Binder variants against a methyl-accepting transducer domain-containing protein from Gammaproteobacteria

Target sequence: MAKIELQPPFVISALLAGRLYRMLEITKVMYISSSNAKCISIRGGDKTAGFKPITEFISDMARDTISISSKINAVALKFSITAVNEKRTNNALNNFTKAIEKLESESKAREISALIEKLHIKISELKKSQADDCKYLSALFDDISQGIRAAKVIVTNSRTEASRAGEYQTNLFAIANDLEGCSDDITSEIKICKTYLDDLTKMTGK

Starting minibinder: SKKVEEYFEAYDRFFQAAMDESMTLAELREEAKDLIRRVDALMEEVADDPEVSRELGSSKASLKFLLTLVIEEEAEEAQ

All structures and outcomes here were predicted by computation and judged at the binding interface, not measured.

1. The first variant made the changes M19F, E55K and S62D. In the starting binder, its parent, M19 (helix 1) lay against target Q7, P8 and V11. On helix 3, E55 formed a salt bridge with target R22, and S62 hydrogen-bonded to the backbone of target A14 and G18. By the model's reckoning, the variant was a far weaker binder, and the parent stayed. No reliable pose emerged. Lysine may have repelled R22, and aspartate may have suited a close backbone contact poorly.

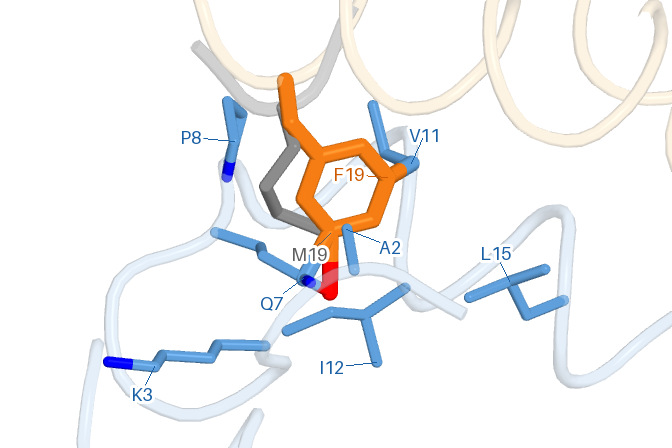
M19F near target Q7, P8 and V11, with the old side chain gray, the new one orange and target residues blue. Each close-up shows one of several predicted models, with close polar atoms joined by dashes; the text goes by what most predictions agree on, which may be fewer bonds.

2. Next came F15R, E21G and S62H. Binder F15 (helix 1) had rested on target V11, A14 and L15, while loop residue E21 met target P8 and K87. Computed binding was much weaker. R15 only grazed target L15, G21 made no lasting contact, and H62 leaned on target A14 and L15 without serine's hydrogen bonds. Both hydrophobic and polar anchoring seemed to suffer.

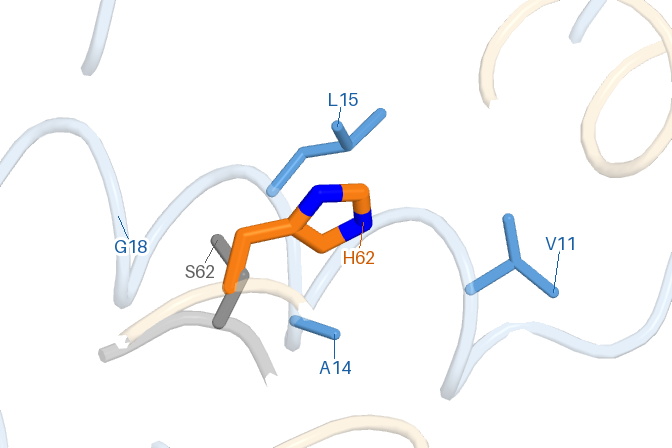
S62H with target A14, L15 and G18.

3. E55Q, F65Y and E73W all fell on helix 3. F65 had covered target S13, A14, A17, A76 and L77, and E73 had met target V84 and paired with R88. The prediction was that this variant bound less tightly than the parent. Y65 hydrogen-bonded to the backbone of target N73 and L77, and W73 reached target F10. These gains perhaps failed to repay the lost salt bridges to target R22 and R88.

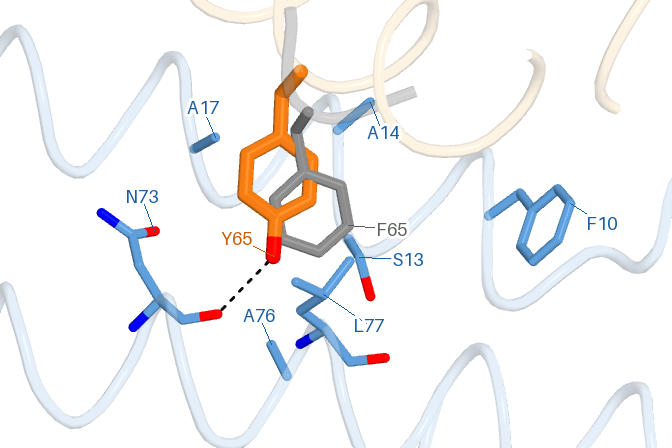
F65Y with target A14, N73 and L77.

4. L28I, A61P, F65N and L69F were combined. Binder L28 (helix 2) had touched target F10; on helix 3, A61 met target Y21, and L69 met target F10, S80 and I81. Against the target, the modelled variant performed far worse. Its placement was uncertain, though proline could have disrupted helix 3.

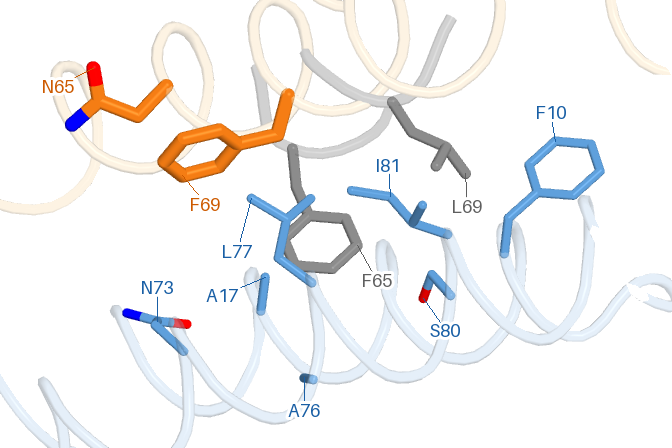
F65N and L69F laid onto the parent's pose, near target F10, L77 and I81.

5. F15P, E21S and S62Q revisited the second variant's sites, joined by E76R on helix 3, where glutamate had brushed target R88. The prediction was a much poorer binder. P15 scarcely reached the target, Q62 lacked serine's backbone hydrogen bonds, and R76 bonded to target N85 but sat near positive R88. Helix distortion and charge repulsion may both have contributed.

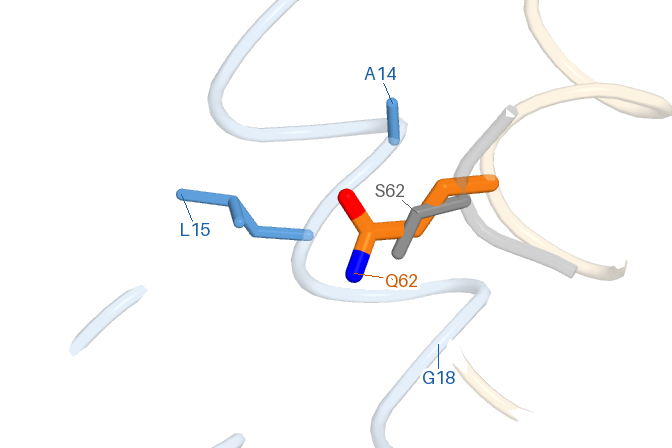
S62Q with target A14, L15 and G18.

6. S58G, F65Q and E73T altered helix 3, where S58 had hydrogen-bonded to the backbone of target G18 and touched R22. Together they improved predicted binding, and the variant became the parent. The binder settled differently: Q65 lay against target A14 and A17, while G58 and T73 made only light contact. Binder A18, M19 and R54 gained target V11, I12 and I26, respectively. Trimming side chains may have allowed a better overall fit.

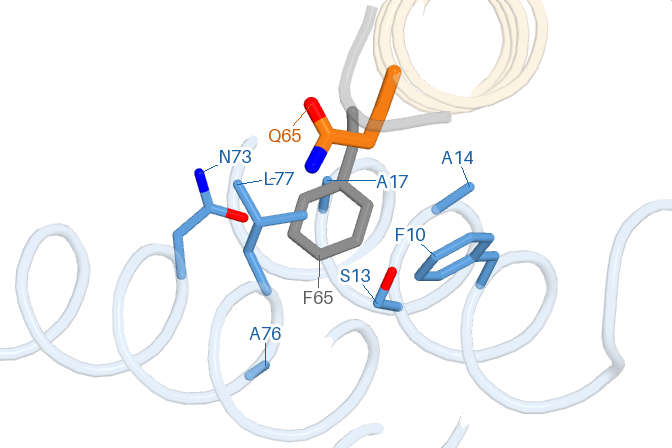
F65Q with target S13, A14 and A17.

7. Y7F and Y11K on helix 1 accompanied E21Q and E77A. Binder Y7 had no stable contact, Y11 skimmed target L15, E21 lay against target E5 and P8, and E77 (helix 3) grazed target I4. The model rated this a stronger binder, and it became the parent. F7 and K11 stayed off the interface. Q21 hydrogen-bonded to target E5 and the L6 backbone, A77 nestled against I4, and Q65 gained hydrogen bonds to target S13. Removing negative charge beside acidic E5 and hydrophobic I4 plausibly helped.

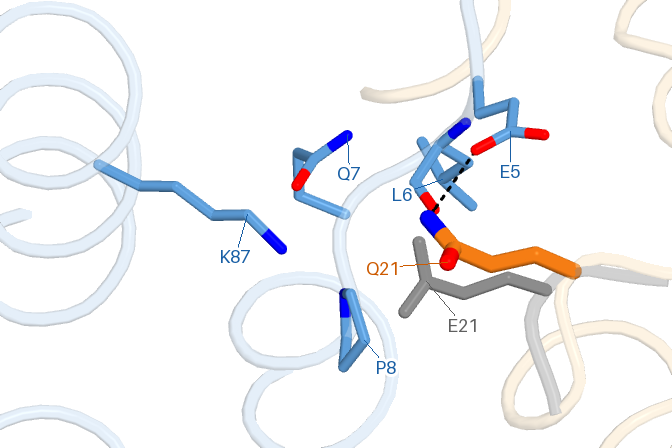
E21Q with target E5, L6 and P8.

8. L28I, R54K, L66V and E76Q were conservative changes. Binder L28 had touched target L6. On helix 3, R54 met target E25 and I26, L66 met target L6, V11 and A14, and E76 paired with target R88. Computed binding was essentially unaltered, and the parent stayed. I28 and K54 kept their partners, V66 loosened, and Q76 hydrogen-bonded to target N85 instead. The R88 salt bridge therefore seemed dispensable.

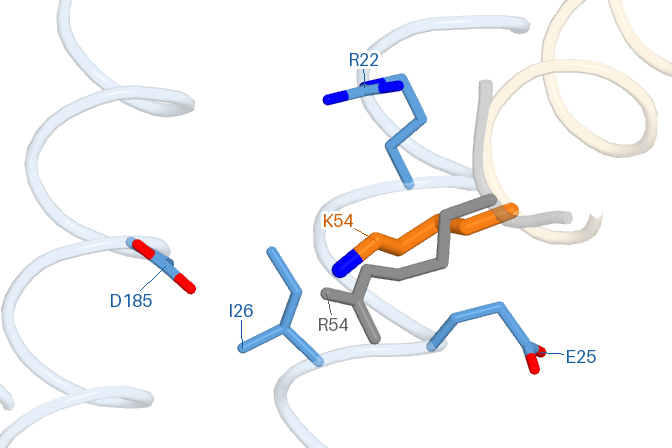
R54K with target R22, E25 and I26.

9. L25F, E76P and A77L followed. Binder L25 (helix 2) had rested on target I4 and L6, and A77 on I4. In the model, this variant bound far less tightly. F25 kept both partners, but P76 lost contact, the new leucine met target N85 and R88, and Q21 lost its hydrogen bonds. Bulk and proline may have disturbed the fit around the target's N-terminal loop.

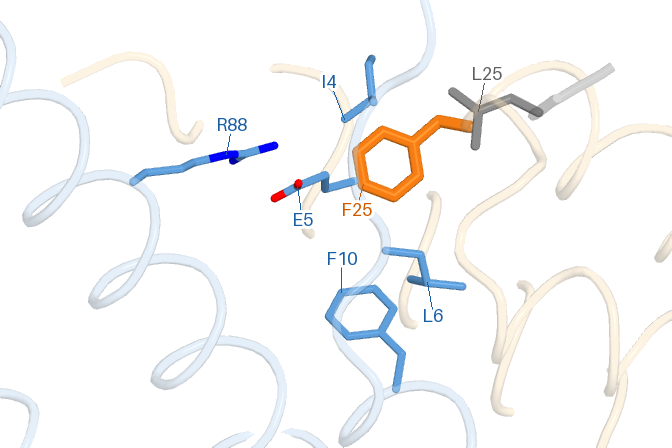
L25F with target I4 and L6.

10. F15Y came with G57N, T73D and E76S on helix 3. Binder F15 had met target V11 and L15, G57 grazed target Y21, and T73 skimmed target I4, E5, L6 and F10. The variant was predicted to perform worse. Y15 kept its partners, N57 hydrogen-bonded to target E25, and D73 took over the R88 salt bridge from position 76. Binder S62 lost its bond to target G18, possibly offsetting those gains.

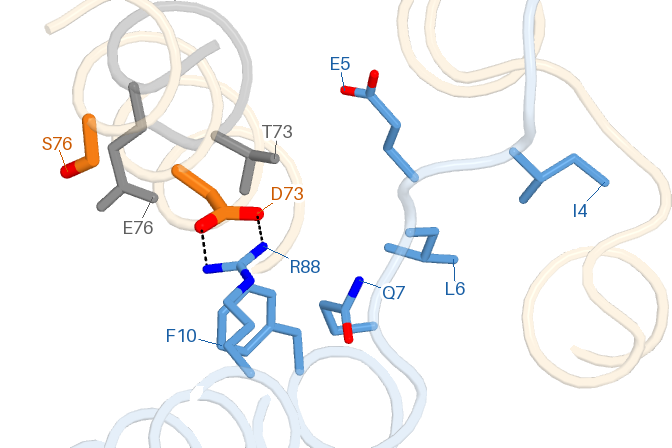
T73D and E76S with target F10 and R88.

11. L28R, A61L, S62N and L66N replaced binder residues facing target L6, V11, A14, G18 and Y21. The model pointed to a much poorer binder. It found no dependable pose. Polar groups replacing leucines, and larger groups at 61 and 62, probably suited this close, largely hydrophobic surface badly.

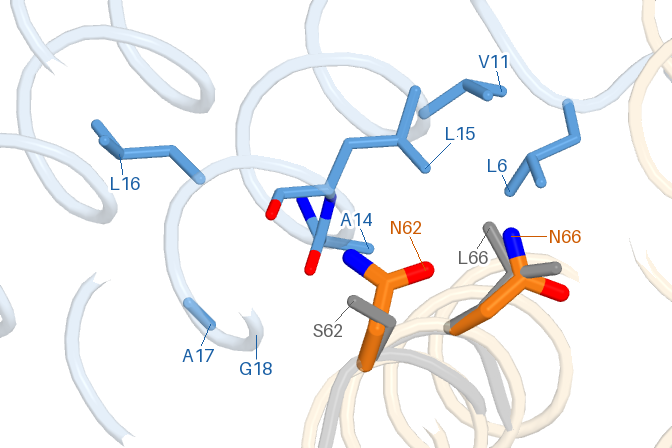
S62N and L66N laid onto the parent's pose, near target L6, A14 and G18.

12. A18E (helix 1), E55L and L69I were tried together. Binder A18 had touched target V11, E55 paired with target R22, and L69 met target F10 and L77. The changes greatly weakened predicted binding. I69 kept its partners and added target S80, but E18 put charge against target F10 and V11, and L55 hardly reached R22. That misplaced charge and the lost salt bridge were plausible causes.

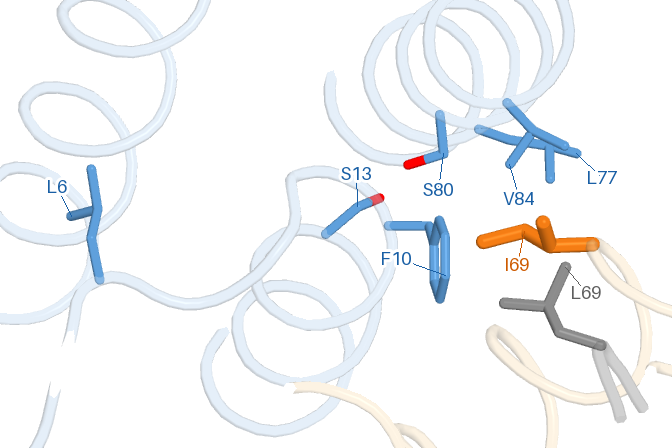
L69I with target F10, L77 and S80.

13. F15I and A17Q on helix 1 joined P50E and G58L on helix 3. Binder A17 and P50 had no regular partners, F15 met target V11 and L15, and G58 skimmed target G18, Y21 and R22. By the model's estimate, the variant was far weaker. The binder moved, I15 kept only V11, and the other new residues made no lasting contact. Leucine probably lacked room opposite target G18.

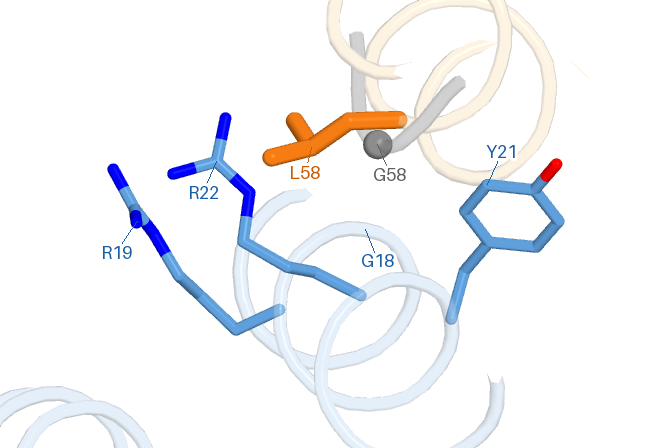
G58L with target G18, Y21 and R22.

14. F15Y, L25E, L66F and A77G altered binder residues covering target I4, L6, V11, A14 and L15. Computed binding was weaker. Y15 added A14, but E25 and F66 of the binder both lost target L6, with F66 meeting F10 instead, and G77 left I4. A looser hold on the target's loop may explain the result.

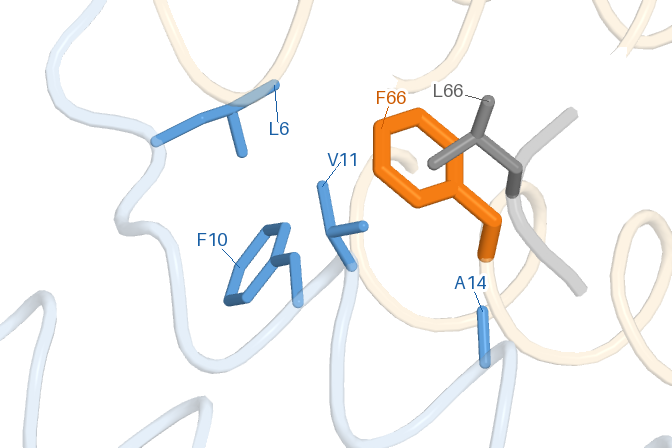
L66F with target L6, F10 and V11.

15. Q21N, R54W, G57S and Q65T came next. Binder Q21 had engaged target E5, L6 and P8, R54 met target E25 and I26, G57 grazed target Y21, and Q65 bonded to target S13. The modelled variant bound less tightly. W54 added target R22 and V29, and S57 pressed on Y21, but N21 kept only E5 and T65 lost S13. The shorter side chains apparently lacked glutamine's reach.

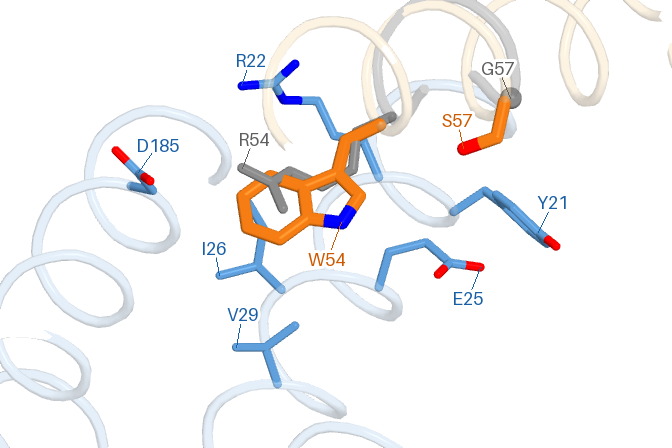
R54W and G57S with target Y21, I26 and V29.

16. L25K and L66Y replaced leucines that shared target L6, while E51N (helix 3) replaced a glutamate brushing target R22. The variant was predicted to perform far worse. K25 left the target's loop and sat near positive R88, Y66 met only target F10, and N51 lost contact. Lost hydrophobic contact and repulsion were likely contributors.

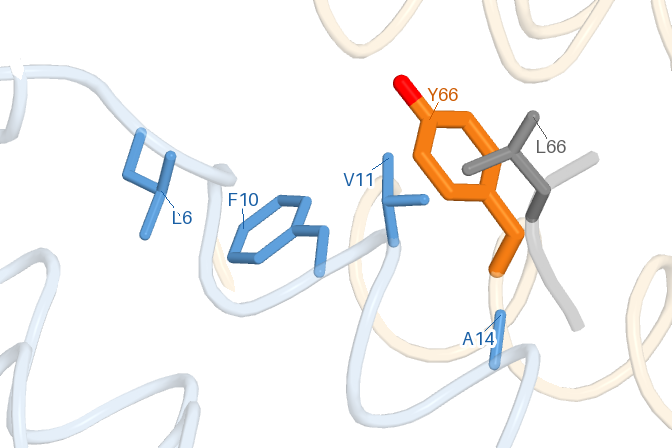
L66Y with target L6, F10 and V11.

17. A18M, L25V, L28F and R54E were combined. Binder A18 had met target V11, the two leucines shared target L6, and R54 lay against target E25 and I26. The prediction was a much poorer binder. The binder repositioned: M18 met L6, V25 and F28 touched only target I4, and E54 met R22. Reshaped packing and an acid introduced near target E25 may both have hurt.

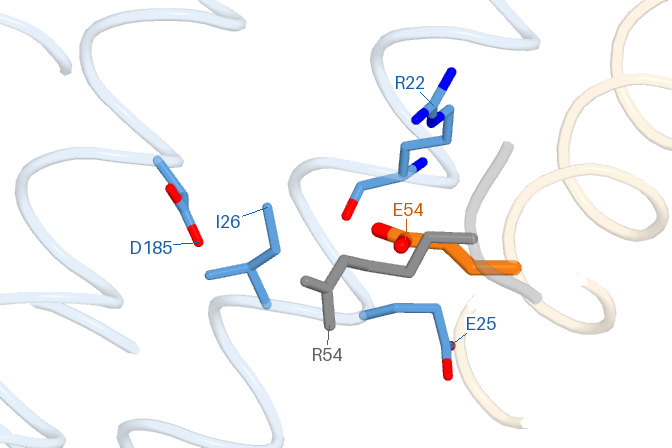
R54E with target R22, E25 and I26.

The seventh variant was the best overall, carrying Y7F, Y11K, E21Q, S58G, F65Q, E73T and E77A. It was predicted to bind far better than the start, with a confidently modelled interface.

Final sequence: SKKVEEFFEAKDRFFQAAMDQSMTLAELREEAKDLIRRVDALMEEVADDPEVSRELGGSKASLKQLLTLVIETEAEAAQ

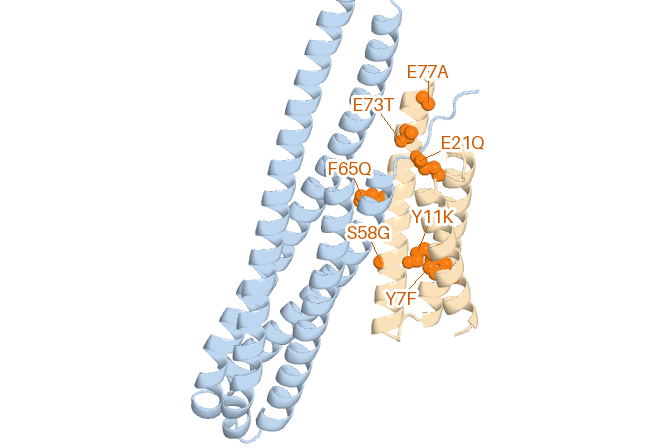
The final complex, with the target pale blue, the binder pale orange and side chains differing from the start as orange spheres.

Because changes always came in groups, the preferences at single positions remain inferences. The predictions favored hydrophobic cover of the target's N-terminal loop and adjoining helix: binder L25, L28, L66, V70 and A77 around target I4 and L6; F15, A18 and M19 around target V11; and L69 against target F10 and L77. They favored small residues at binder 58, 61 and 62 opposite target A14, G18 and Y21, notably serine at 62 for backbone hydrogen bonding. The preferred polar partners were glutamine at 21 for target E5 and L6, glutamine at 65 for target S13, glutamate at 55 for target R22, and arginine or lysine at 54 beside target E25.

The predictions disfavored variants with new helical prolines, charges at the hydrophobic contacts, aromatics at 25 or 66, or bulk at 58, 61 or 62. Extra peripheral contacts did not rescue variants that disturbed these central ones.